The starting design is a 78-residue helical minibinder: MSEKLKEALELVREAAKEAKDNPNPDIGFDIFLLSAGRTQERLGLSMKEMKEVLKELLENEEDLPEQVKEFVENFIRQ

Its target is a methylated-DNA-[protein]-cysteine S-methyltransferase DNA binding domain-containing protein from Candidatus Kaiserbacteria, or possibly one domain of it: MKRKVLGKTFSERVVELACSVPSGRVTTYGDLARAAGGTPMTAQGISGILGKAEKNGVKGIPWHRIVYSDGRVWLDEEHRDARLKLYKKEKIKLDEKNRVIDFDLKRF

Modelled complex:
Amino acid sequence: MKRKVLGKTFSERVVELACSVPSGRVTTYGDLARAAGGTPMTAQGISGILGKAEKNGVKGIPWHRIVYSDGRVWLDEEHRDARLKLYKKEKIKLDEKNRVIDFDLKRF
Amino acid sequence: MSEKLKEALELVREAAKEAKDNPNPDIGFDIFLLSAGRTQERLGLSMKEMKEVLKELLENEEDLPEQVKEFVENFIRQ
Repeated sequence: MKRKVLGKTFSERVVELACSVPSGRVTTYGDLARAAGGTPMTAQGISGILGKAEKNGVKGIPWHRIVYSDGRVWLDEEHRDARLKLYKKEKIKLDEKNRVIDFDLKRF
Repeated sequence: MSEKLKEALELVREAAKEAKDNPNPDIGFDIFLLSAGRTQERLGLSMKEMKEVLKELLENEEDLPEQVKEFVENFIRQ
């Protein structure tokens, strides 16, 4: 295995790329992993990476802008109202199955 | 276990060892993630096969770094 890469780690790239998604746009876990230099498997580590970054003091991670590959957003009962306010503010419309309308155009 | 799964287990065990030996646990975790992902792709492991490999890793390695253990447990569960 090659010696440690100089510069940013995969986790650091994930955090930076997630925070770069602009208001009104979305990404997927798979796209984020690929942009950071990972594989489809590493997409499953992204929420843990972002959660740890928040615990360590990183602010402003746009969780609502990271969606599933079919454009579906995550809405639990506890956070539903807050998330829907963010989508409304950012002009991201959802269909009846909670998928981003015009997902291909919103996908960053 | 098949020869493909044995090879995969050897590779992920080496990655876990590198992660454990790294003084920065975030770098160690990144090494594990990337190595496991490359192993799955290179050897053509199905989701079921990769779960078997990672379950074997979890059952036989006592000192996995916390981030690696959490990832593996979540991967197996889905």

All structures and effects on binding described here are computed, not measured.

The binder sits on the target mainly through helices 2 and 4. On helix 2, D30 hydrogen-bonds to target T9 and S11 and to the backbone of F10 and S11, while D26 forms a salt bridge with target K52. Binder L33 and L34 rest against target F10, and F29 against target I49. On helix 4, Q67 hydrogen-bonds to target K52, and F71 and F75 cover target M41 and Q44. Each variant is compared with the parent sequence, the best design so far.

Is the E18F/Q67Y variant a stronger or weaker binder than the parent sequence? Weaker, by prediction. E18 has no stable target contact, whereas Q67 both touches and hydrogen-bonds to target K52. A bulky tyrosine may suit that spot poorly, but the variant cannot be placed reliably.

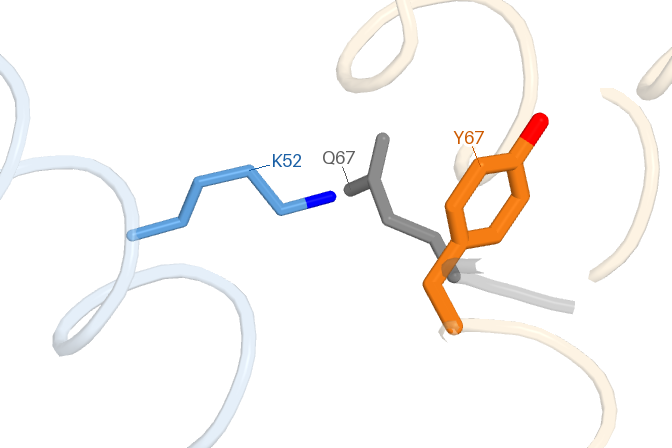
Q67Y beside target K52, with the old side chain gray, the new one orange and the target residue blue. The close-ups each come from a single predicted structure, whose polar contacts are dashed; the text follows the consensus of the predictions, so the two can differ.

Would you expect I31W/Q67E to help this binder engage the target? No, it should hinder engagement. Glutamate could in principle pair with target K52, but it arrives with a large tryptophan where I31 only grazes target M1. The pose is uncertain, leaving the cause open.

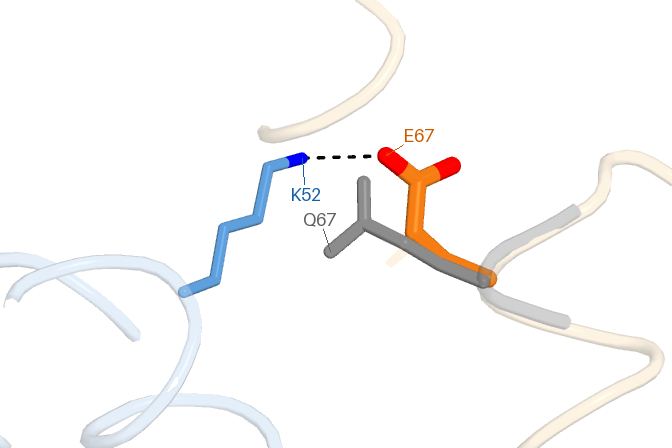
Q67E beside target K52.

Does D30E/Q40E leave binding intact? No, it impairs predicted binding, and no dependable pose emerges. Q40 only brushes target M41, so suspicion falls on D30E. Glutamate keeps the charge, but its extra carbon may misalign the hydrogen bonds to target T9, F10 and S11.

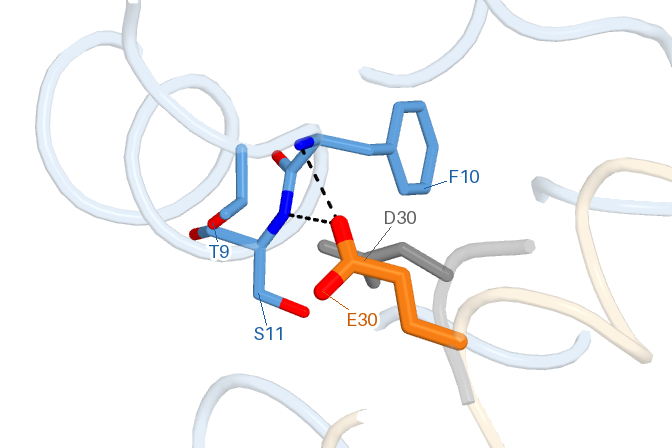
D30E with target T9, F10 and S11.

Should K4R/M47F be avoided? No, it boosts predicted binding, and this variant becomes the parent sequence. Binder position 4 makes no lasting target contact before or after, and F47 on helix 3 skims target Q44 just as methionine does. These contacts do not explain the gain.

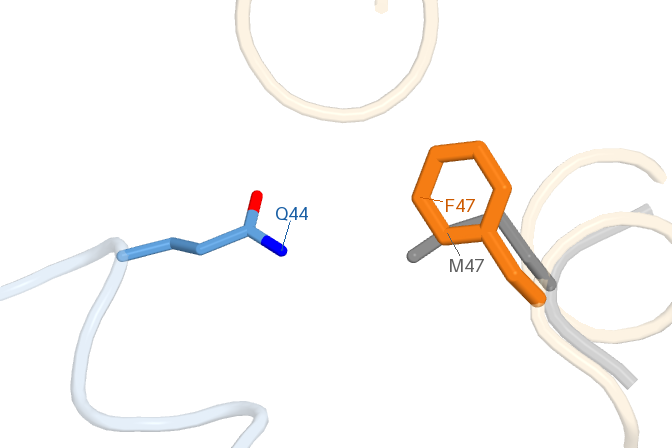
M47F near target Q44.

Might the P25D/Q67R variant be expected to bind the target more poorly? No, it should bind far better, and both substitutions are carried forward. Where proline hardly reaches target K52, D25 forms a salt bridge alongside that of D26. R67 still lies against the lysine, but loses the hydrogen bond and brings a like charge close. The added salt bridge is a plausible source of the gain, though neither substitution is tested alone.

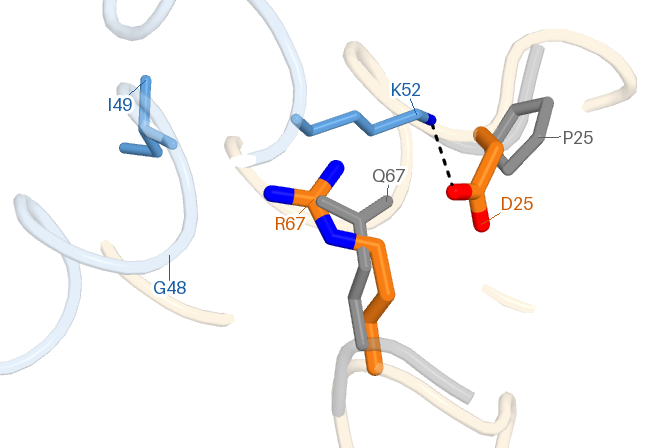
P25D and Q67R with target G48, I49 and K52.

If the binder carried F71Y/Q78A, would its binding get stronger? No, it is predicted to weaken sharply, leaving no trustworthy pose. F71 fits against target M41, Q44 and G45, where an added hydroxyl may lack room or a partner. Alanine also cannot make the side-chain hydrogen bonds of Q78, which pairs with target Q44.

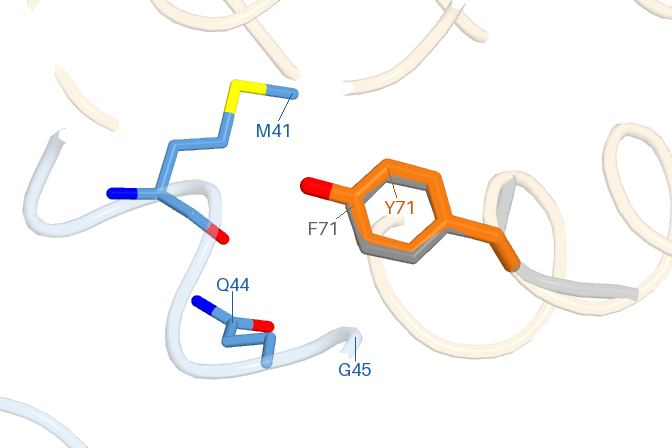
F71Y overlaid on the parent's pose, with target M41, Q44 and G45.

Is I27Q/D30H a stronger or weaker binder than the parent sequence? Much weaker in the prediction, with its placement unresolved. I27 has only a glancing contact with target T9. The likelier loss is D30, whose compact carboxylate accepts hydrogen bonds in a way a histidine ring would struggle to copy.

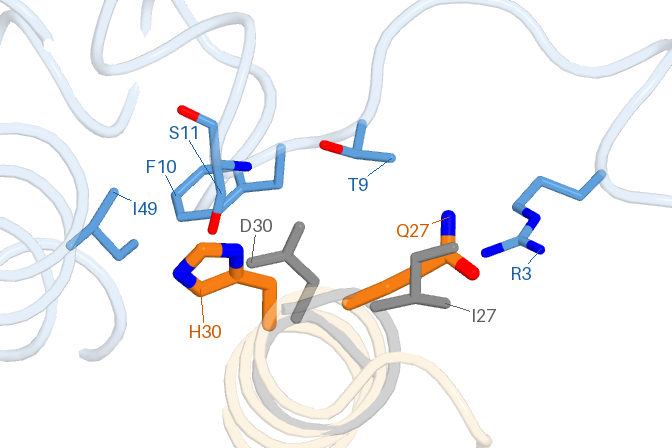
I27Q and D30H overlaid on the parent's pose, with target R3, T9, F10, S11 and I49.

Would you expect D30S/F75H to help the binder engage? No, it should hinder engagement severely. Serine is shorter than aspartate and uncharged, while histidine brings polarity to where F75 covers target M41 and Q44. Both patches may suffer, though the new contacts cannot be established.

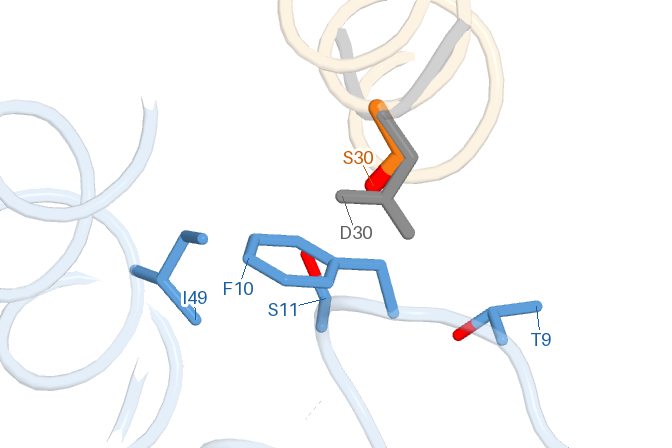
D30S overlaid on the parent's pose, with target T9, F10, S11 and I49.

Does N24Q/F75L leave binding intact? No, computed binding is impaired. Neither residue at binder loop position 24 holds a contact with the target. L75 keeps the contact with target Q44 but loses that with M41, suggesting that phenylalanine's broader ring helps span the two.

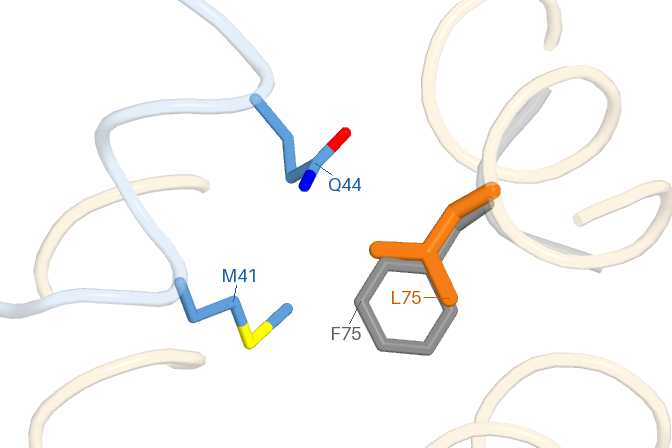
F75L with target M41 and Q44.

Should D25F/D26K be avoided? Yes, predicted binding drops steeply. Both aspartates that form salt bridges with target K52 disappear, and one becomes a positive charge. Lost attraction and added repulsion are a reasonable inference, although the modelled arrangement is unreliable.

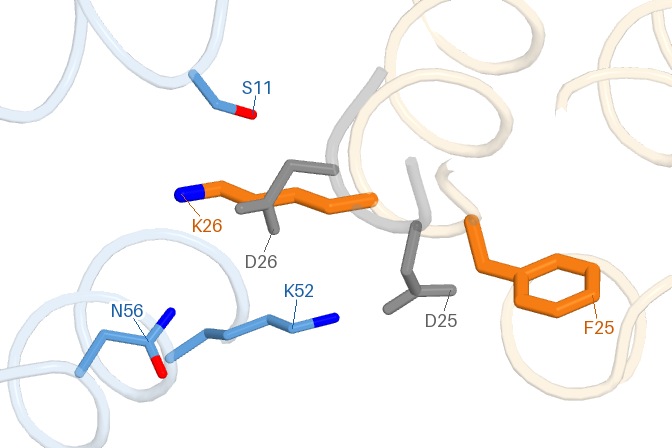
D25F and D26K with target S11, K52 and N56.

Might L34K/F71W be expected to bind more poorly? Yes, much poorer binding is expected, with no clear docking position. Lysine puts a charge where L34 meets the ring of target F10, and tryptophan may be too large for the space F71 fills beside target G45. Either could be responsible.

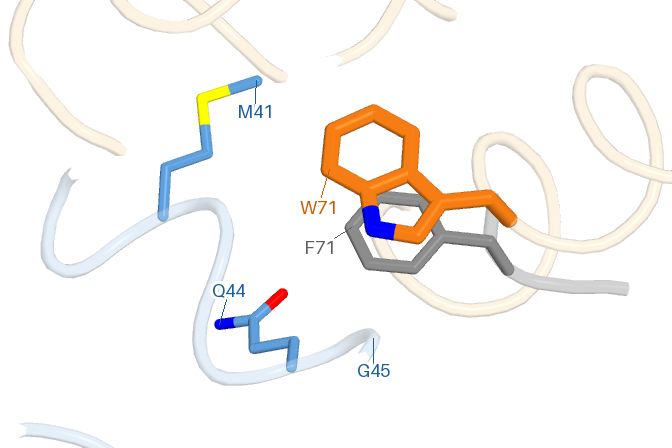
F71W with target M41, Q44 and G45.

If the binder carried N22E/R67D, would its binding get stronger? No, it is predicted to weaken instead. Binder position 22 remains without a regular contact, and D67 replaces a like-charge encounter with a salt bridge to target K52. Elsewhere, however, D30 loses its hydrogen bond to the backbone of target F10. An attractive local charge pair may therefore come at a cost to the overall fit.

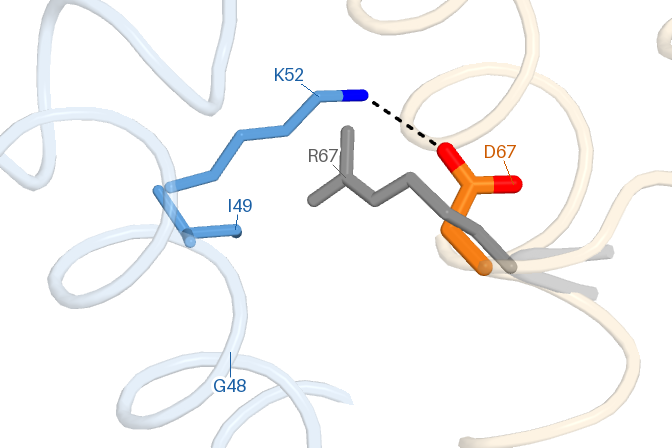
R67D with target G48, I49 and K52.

Is F47T/F75K a stronger or weaker binder than the parent sequence? Far weaker, as modelled, and its position on the target is uncertain. F47 only grazes target Q44, while F75 lies over target M41 and Q44. Replacing both rings with polar side chains probably strips hydrophobic cover from this region.

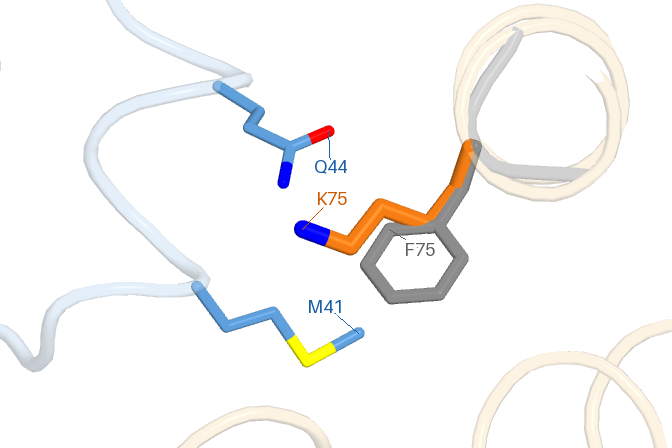
F75K overlaid on the parent's pose, with target M41 and Q44.

Would you expect L33F/L34I to help engagement? No, it should hinder it greatly. Both leucines touch target F10, and L33 also meets target T42. The replacements are still hydrophobic, so size and branching seem to matter, though there is no credible pose to show how.

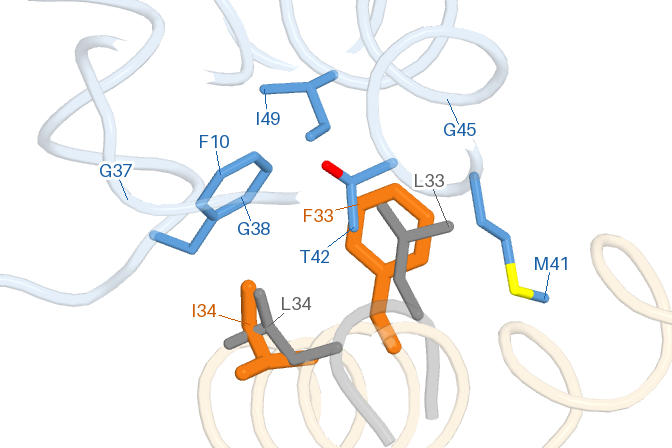
L33F and L34I amid target residues including F10, M41 and T42.

Does I27E/F29L leave binding intact? No, predicted binding is badly impaired. E27 keeps a faint contact with target T9 and brushes target K4 without forming a salt bridge. L29 scarcely reaches target I49, against which phenylalanine sits firmly, so lost hydrophobic packing may contribute.

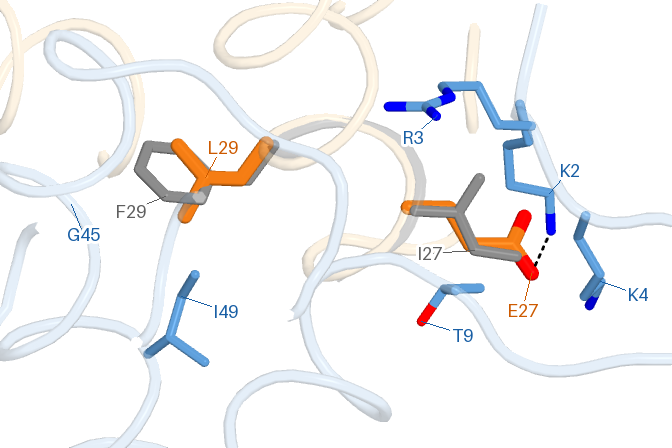
I27E and F29L with target residues including K4, T9 and I49.

Should D30L/E41N be avoided? Yes, computed binding falls heavily, and the binder has no well-defined placement. A leucine side chain cannot make any of the hydrogen bonds D30 forms with target T9, F10 and S11. Shortening binder E41 may also loosen its contact with target T39.

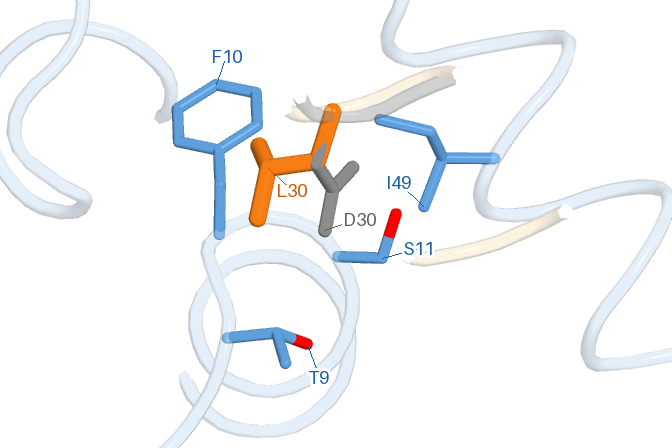
D30L overlaid on the parent's pose, with target T9, F10, S11 and I49.

Might L34F/R67K be expected to bind more poorly? Yes, far poorer binding is expected. Phenylalanine may crowd the space L34 occupies against target F10, and lysine keeps the positive charge near target K52 without arginine's flat end group. With the pose in doubt, both explanations are tentative.

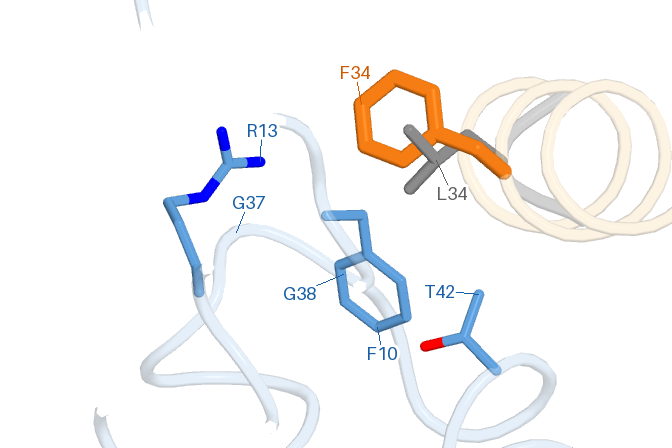
L34F with target F10, R13, G37, G38 and T42.

If the binder carried N22E/K51R, would its binding get stronger? Yes, it is predicted to strengthen, and both substitutions are kept. Neither position contacts the target consistently, before or after. Elsewhere, L33 gains a contact with target G45, and F47 settles against target P40 and M41, which suggests an indirect adjustment of the fit.

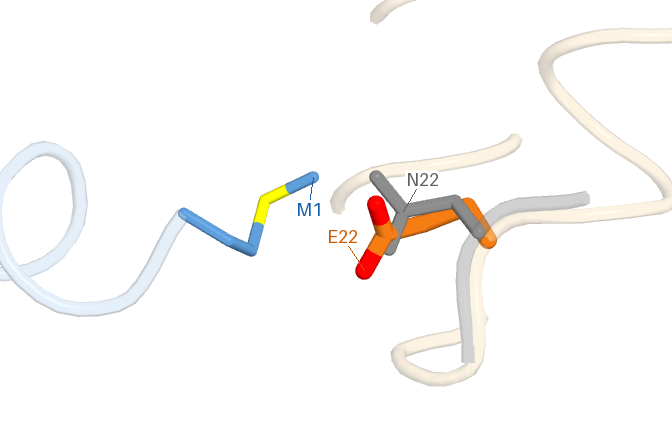
N22E with target M1.

The best design overall carries K4R/N22E/P25D/M47F/K51R/Q67R and is predicted to bind far better than the start, with a confidently modelled interface. Its sequence is: MSERLKEALELVREAAKEAKDEPNDDIGFDIFLLSAGRTQERLGLSFKEMREVLKELLENEEDLPERVKEFVENFIRQ

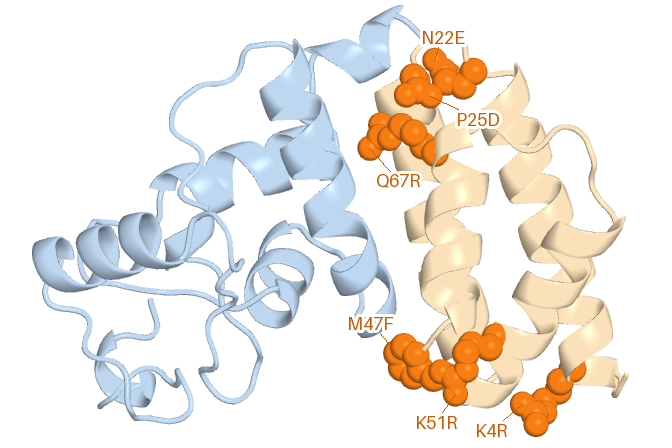
The final complex, with the target pale blue, the binder pale orange and side chains that differ from the start as orange spheres.

What does this target want from a binder? Because substitutions come in pairs, each preference is an inference, but the predictions favor aspartates at two polar sites. Binder D30 hydrogen-bonds to target T9, F10 and S11, and variants with glutamate, histidine, serine or leucine there all fare worse. Binder D25 and D26 form salt bridges with target K52. Beside that lysine, the best design has R67 despite its like charge, and neither variant with an acid at this position improves on its parent.

Around these sites, the predictions favor closely fitted hydrophobic side chains: L33 and L34 against target F10, F29 against target I49, F71 and F75 over target M41 and Q44, and F47 against target P40 and M41. They argue against removing the aspartates, putting polar or charged groups into the hydrophobic patches, enlarging or reshaping binder L33, L34 and F71, and trimming F29 or F75 to leucine.